Researcher: The target is an acyl-CoA thioesterase from Eubacteriales, with this sequence: MQLRPYEHQIQYYETDQMKVVHHSNYIRWFEEARTDFMRQIGLPYEELEKKGILCPVLEASAKYLRMLKFGDTARIDLTIKEYNGIKLVISYQVVNKKTNMIHCKGETSHCFLTELGKPISLKKNYPVYHEKFISCMEPEETEEPDKLETAAEPQIDEKDNKKEKVEE

The starting design is an 81-residue minibinder: MAEVIKKLEDNGAIRANIDGMDYKFKYFKDEGRYELWIKDDDGRYTNQMSAYDIMTIFAIFRDVYEKLPHADVEVVDDDDN

The two are predicted to dock like this:
Amino acid sequence: MQLRPYEHQIQYYETDQMKVVHHSNYIRWFEEARTDFMRQIGLPYEELEKKGILCPVLEASAKYLRMLKFGDTARIDLTIKEYNGIKLVISYQVVNKKTNMIHCKGETSHCFLTELGKPISLKKNYPVYHEKFISCMEPEETEEPDKLETAAEPQIDEKDNKKEKVEE
Amino acid sequence: MAEVIKKLEDNGAIRANIDGMDYKFKYFKDEGRYELWIKDDDGRYTNQMSAYDIMTIFAIFRDVYEKLPHADVEVVDDDDN
Repeated sequence: MQLRPYEHQIQYYETDQMKVVHHSNYIRWFEEARTDFMRQIGLPYEELEKKGILCPVLEASAKYLRMLKFGDTARIDLTIKEYNGIKLVISYQVVNKKTNMIHCKGETSHCFLTELGKPISLKKNYPVYHEKFISCMEPEETEEPDKLETAAEPQIDEKDNKKEKVEE
Repeated sequence: MAEVIKKLEDNGAIRANIDGMDYKFKYFKDEGRYELWIKDDDGRYTNQMSAYDIMTIFAIFRDVYEKLPHADVEVVDDDDN
């Protein structure tokens, strides 16, 4: 299944006086990307809410690998790491759209509850929704480099002037 | 509920079926850590949540908090998930 990644234009208020993004904003971007993903697969949160299905975050984590600054655009690449009908684990990669470098890796875990806090099995109780998640997990893939740059997703390519940033 | 929590803490793991859903709680005495596991449709227990205060788990899984004191709770071995 091919999904459009979520893009976030970094806002001045998300940064400190050096224009560096404060680390807390990445968790918010994960939520934005997750919301967009759910809409794209036909499970917008408003539909889940109409059915009385809550999907709380049980755990969230982030590793901050490179700084993002005001003026950058973040692309958040989301994949389902684990799903079995009662638990959902999502991985996130935050990529600088222009350089295609990974700036943050994150993960969230979720369950499904009724409004009274009772666990739901999507496989048993909402099989159509279950199949939508299952469809997203099969990246039978052929070609995804775990090399972190040069991501193969739809992005601008060549002409990147950059070069060798002298670094020690 | 105090009686159920004591049973969990004394024995390390308990199970209960509530409304057709199979739950397993684990307690790791050396850490003071609790885990909630729920059996998926393939018959395997999947970890849902881990916390150092069991009330943190119950704040999310509120139906279990309400019903566990009235359920048939079974002490189990914590040798697999």

Where does it sit?

Modeller: On a hydrophobic patch formed by target L58, I86, C111, L113 and P119, bordered by lysines and the loop from E115 to K118. All structures and outcomes here are computed predictions, untested by experiment.

Researcher: Binder D63, in helix 3, makes backbone hydrogen bonds with target L116 and G117 and rests against K118. What does D63V do to the strength of the complex?

Modeller: It is predicted to weaken it, so the start remains the working design. Valine touches target G117 and K118, but those hydrogen bonds disappear, as does binder D19's salt bridge to K118. A beta-branched side chain may disturb the backbone pairing.

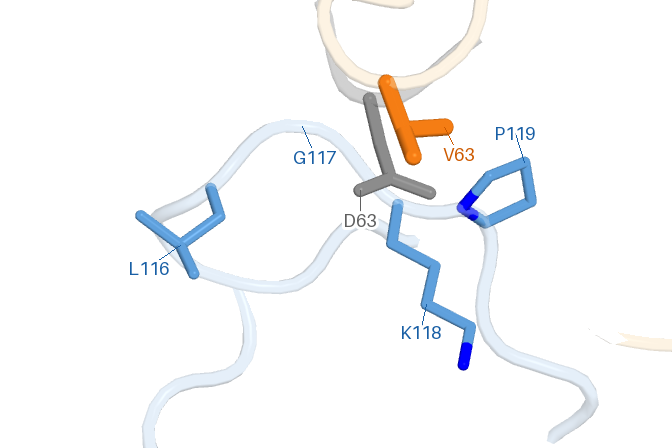
D63V, with the old side chain gray, the new one orange, and target L116, G117, K118 and P119 blue. Throughout, dashed lines are the polar contacts of just the one model drawn; some don't hold up in repeat predictions, and the text doesn't count them.

Researcher: Binder I38 contacts target I86 and P119, D40 hydrogen-bonds to target N84 and touches I86, and I60 meets target L58. Does I38P/D40E/I60V impair binding?

Modeller: Yes, severely in the prediction, and the set is dropped. No reliable bound arrangement emerges. Proline may disrupt binder strand 3, though the substitutions act together here.

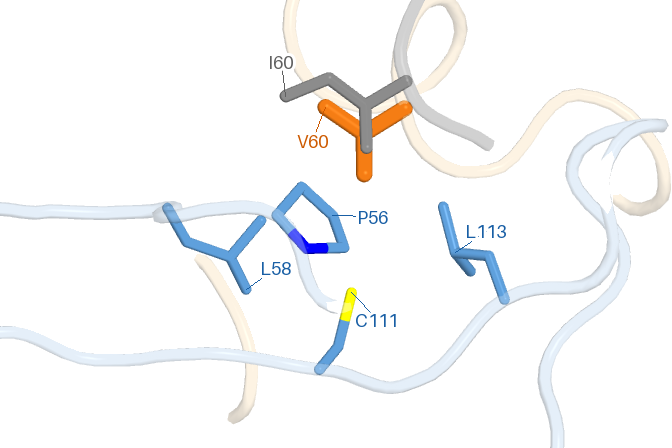
I60V beside target P56, L58, C111 and L113.

Researcher: Binder N47, on strand 4, has a backbone hydrogen bond to target K87. Would N47Y be a gain or a loss?

Modeller: A predicted gain, and it enters the working design. Tyrosine keeps that bond while lying against target E59 and hydrogen-bonding to it. Binder F61 also gains contact with target L58. The longer, hydroxyl-tipped side chain probably helps by extending the interface.

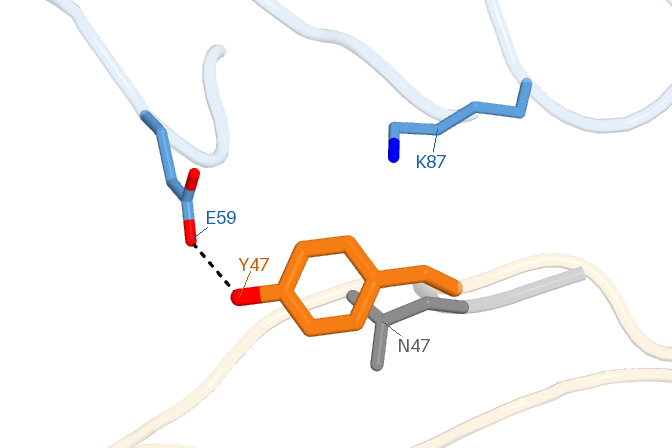
N47Y with target E59 and K87.

Researcher: Binder M49, on the same strand, leans on target L58. Does M49I raise, lower or preserve binding?

Modeller: It preserves predicted binding, and M49 stays. Isoleucine still meets L58, although binder T46 loses contact with target I86. Either hydrophobic side chain seems adequate.

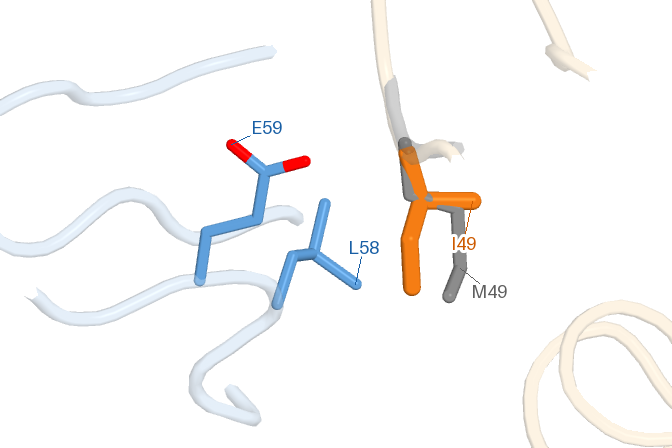
M49I with target L58 and E59.

Researcher: Binder K39, on strand 3, only grazes target I86. How would K39R change engagement?

Modeller: Modelled engagement is essentially unchanged, so K39 stays. Arginine grazes I86 too, presumably mattering little because it keeps the same charge at a peripheral position.

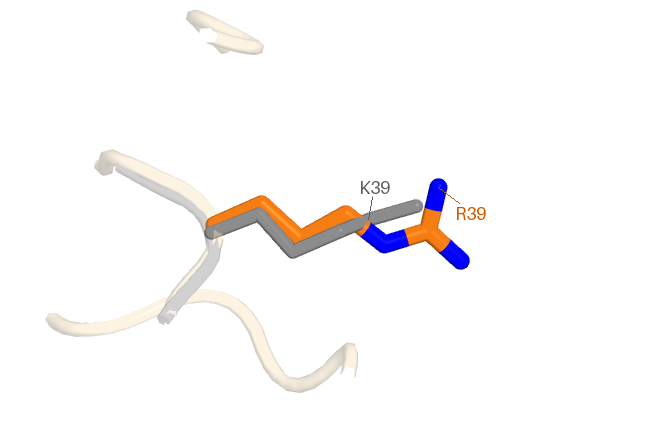
K39R, with no target residue close enough to draw.

Researcher: Binder D42 forms a salt bridge with target K123, and F61 nestles among target L58, C111, L113 and P119. Binder R62 hydrogen-bonds to the backbone of target E115 and G117 and touches L116. Tighter or looser after D42W/F61E/R62S?

Modeller: Far looser by prediction, with no dependable placement, so none is kept. Losing a salt bridge, putting charge into a hydrophobic patch and shortening a loop contact could all contribute.

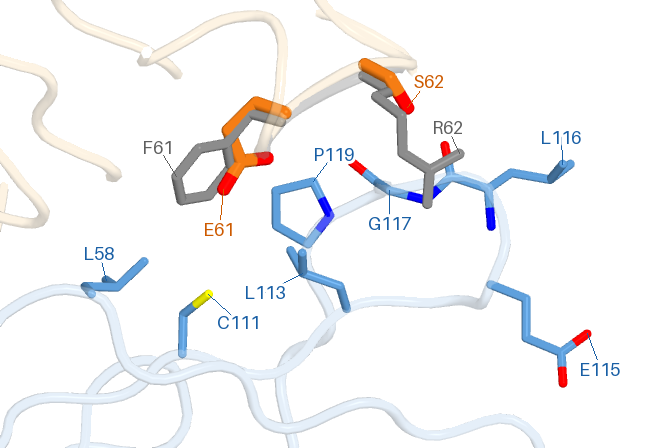
F61E/R62S laid onto the earlier design's pose, near target L58, C111, L113, E115 and P119.

Researcher: Binder Q48 brushes target L58, I86, K87 and C111, while binder I38 and F61 cover the hydrophobic patch. What does I38N/Q48G/F61L do to the complex?

Modeller: It greatly weakens the modelled complex, leaving the binder's position uncertain, and is discarded. Polar asparagine and smaller leucine may cover the patch poorly, and glycine may loosen strand 4, but their effects cannot be separated.

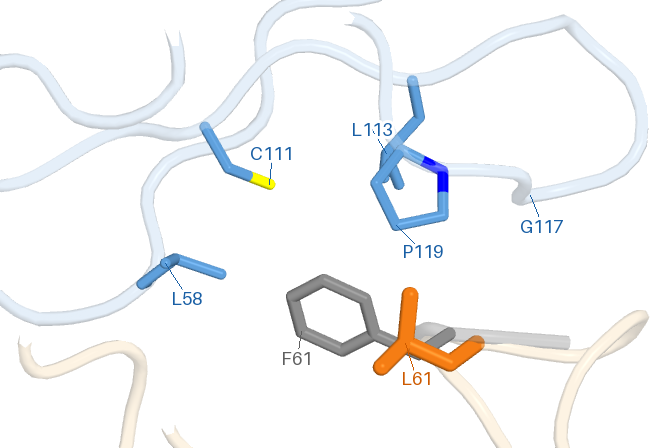
F61L laid onto the earlier design's pose, near target L58, C111, L113 and P119.

Researcher: Binder Y23 rests on target P119, Y47 bonds to target E59 and K87, and D63 meets target G117 and K118. Does Y23E/Y47D/D63E impair binding?

Modeller: Yes, predicted binding suffers, and the working design stands. Binder E23 hardly reaches P119. D47 keeps the backbone bond and adds a salt bridge to K87, but loses E59. E63 pairs with the backbone of target L116 and G117 and still touches K118. Losing the aromatic contacts plausibly outweighs the additions.

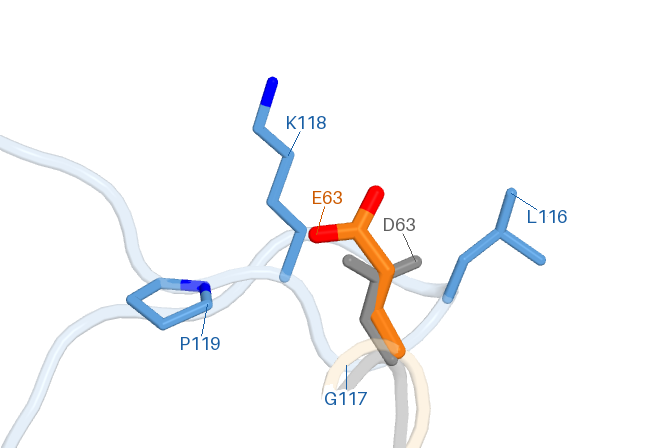
D63E with target L116, G117, K118 and P119.

Researcher: Binder I60, in helix 2, contacts target L58. Is I60V alone a gain or a loss?

Modeller: Neither, as computed, and I60 stays. Valine only skims target P56, L58, L113 and G117, so close packing here seems dispensable. This suggests that I38P/D40E/I60V suffered mainly from one or both strand substitutions.

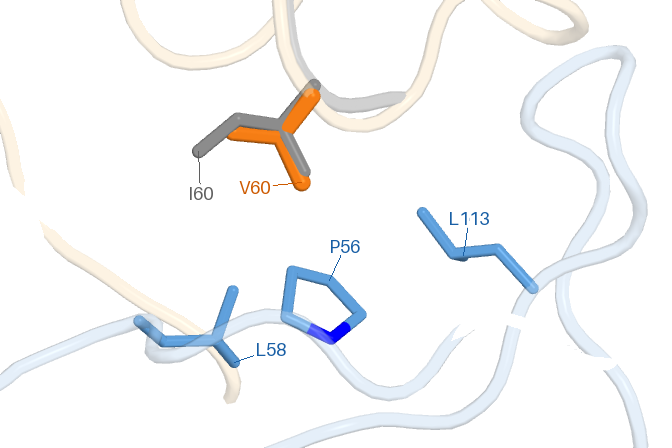
I60V with target P56, L58 and L113.

Researcher: Binder H70, in helix 3, has no consistent target contact. Does H70I raise, lower or preserve binding?

Modeller: It is expected to preserve it, and H70 stays. Isoleucine finds no lasting partner either, probably because it lies outside the interface.

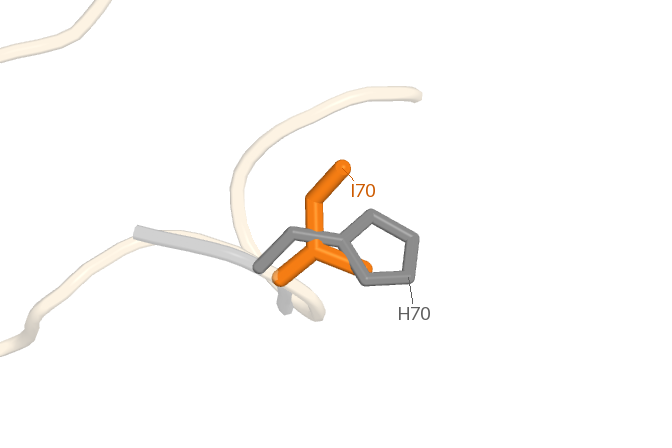
H70I, with no target residue close enough to draw.

Researcher: Binder T56, in helix 2, also lacks a stable target contact. How would T56K change engagement?

Modeller: It strengthens predicted engagement and joins N47Y in the working design. Lysine makes no persistent contact either, so the contacts do not explain the gain.

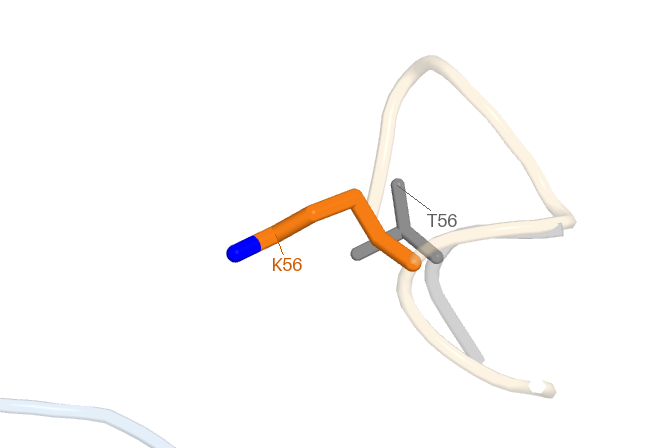
T56K, with no target residue within drawing range.

Researcher: Binder R62, at the start of helix 3, bonds to the backbone of target E115 and G117 and lies against L116. Tighter or looser after R62P?

Modeller: Looser in the model, so R62 stays. Proline merely touches G117, and binder D63 also loses its backbone bond to that residue. Proline's rigid ring and missing amide hydrogen probably spoil the pairing with this loop.

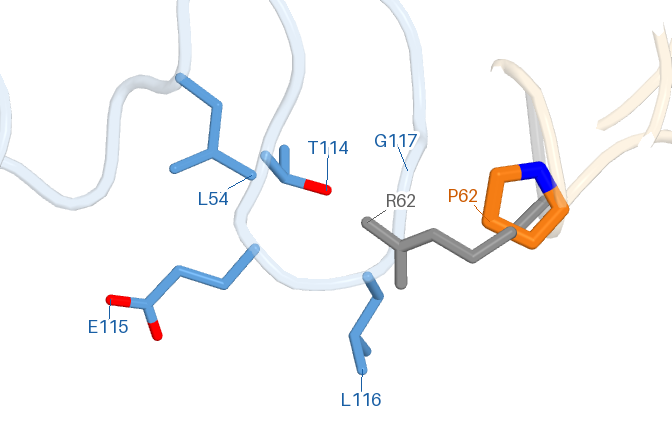
R62P with target T114, E115, L116 and G117.

Researcher: On binder strand 4, Y45 has no regular target contact, Q48 skims target L58, I86, K87, S109 and C111, and M49 meets target L58. What does Y45W/Q48F/M49I do to the complex?

Modeller: It strengthens the predicted complex, and all three are carried forward. Binder F48 settles against target L58, I86, K87 and C111, I49 keeps L58, and W45 remains without a steady partner. Binder D19 now presses against target K118, while binder K67 brings a like charge near it and I60 loses L58. Fuller coverage of the patch by phenylalanine is a plausible reason, but no design isolates it.

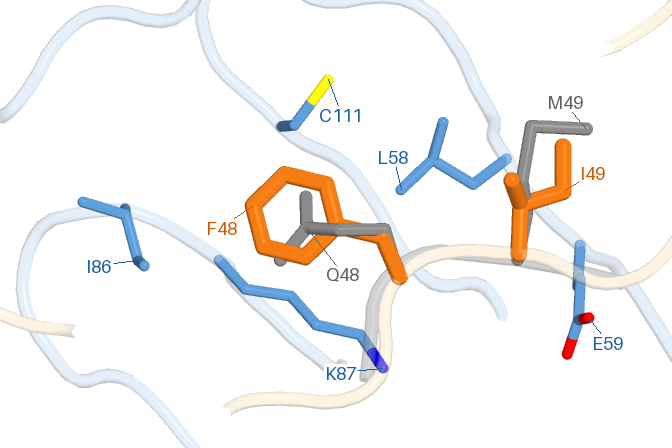
Q48F/M49I with target L58, E59, I86, K87 and C111.

Researcher: Binder L36, on strand 3, has no lasting target contact, Y47 bonds to target E59 and K87, and F48 has the contacts just described. Does L36F/Y47R/F48Q impair binding?

Modeller: Yes, predicted binding falls sharply, with no trustworthy pose, and the set is rejected. Removing neighbouring aromatic rings may undermine strand 4's hold, though L36F could also disturb the fold.

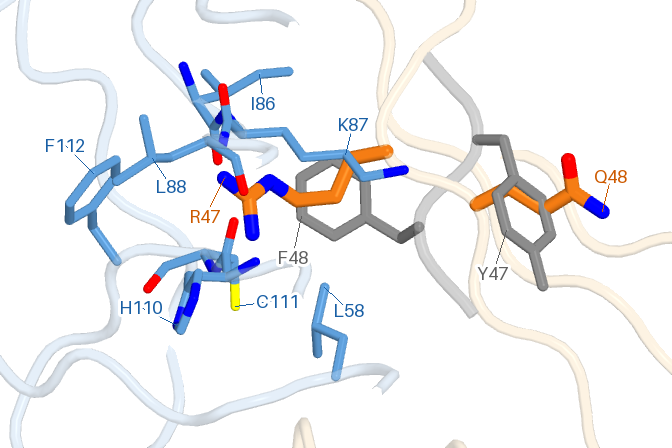
Y47R/F48Q laid onto the earlier design's pose, near target L58, I86, K87 and C111.

Researcher: Binder Y23, on strand 2, rests on target P119. Would Y23F be a gain or a loss?

Modeller: Neither one is predicted, so Y23 stays. Phenylalanine keeps the contact, suggesting that the ring suffices without its hydroxyl.

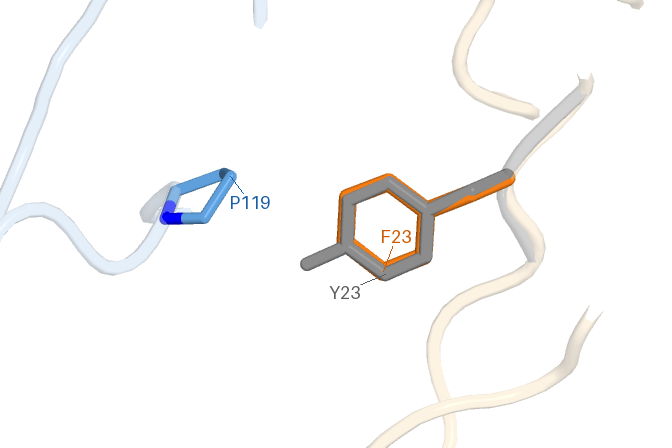
Y23F with target P119.

Researcher: Binder R62 now bonds to the backbone of target E115 and touches L116. Does R62Q raise, lower or preserve binding?

Modeller: It preserves computed binding, and R62 stays. Glutamine loses the E115 bond and only brushes target L116 and G117. Proline's penalty therefore probably reflects backbone geometry more than the loss of arginine.

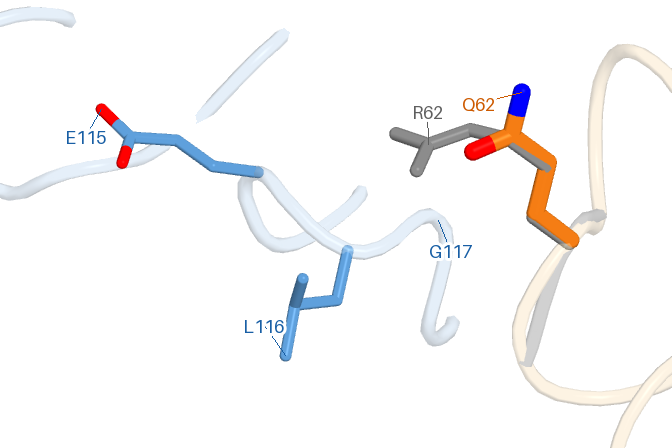
R62Q with target E115, L116 and G117.

Researcher: Which design is best overall?

Modeller: The one carrying Y45W/N47Y/Q48F/M49I/T56K, predicted to bind far better than the start, with a confidently modelled interface: MAEVIKKLEDNGAIRANIDGMDYKFKYFKDEGRYELWIKDDDGRWTYFISAYDIMKIFAIFRDVYEKLPHADVEVVDDDDN

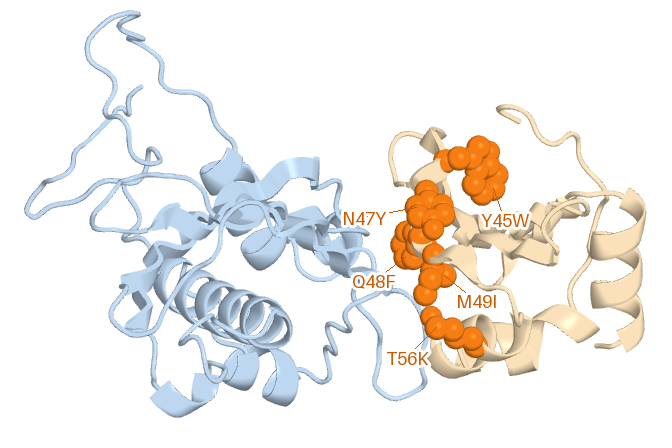
The final complex, with the target pale blue, the binder pale orange and side chains that differ from the start as orange spheres.

Researcher: What does this target want from a binder?

Modeller: The predictions favor hydrophobic cover for its central patch, supplied by binder I38, F48 and F61, though these were changed only in combinations. They favor tyrosine at binder 47 to reach target E59, and lysine at 56 for unclear reasons. Either tyrosine or phenylalanine suits binder 23 against target P119, and methionine or isoleucine suits 49 against target L58.

Around that core, binder D40 and T46 hydrogen-bond to target N84, binder D19, D41 and D42 pair with target lysines, and binder D63 holds the backbone of target L116 and G117. Binder positions 39, 60, 62 and 70 tolerate some change. The predictions argue against proline at 62, valine at 63, and combinations that trade the interface's hydrophobic or aromatic side chains for polar ones or proline.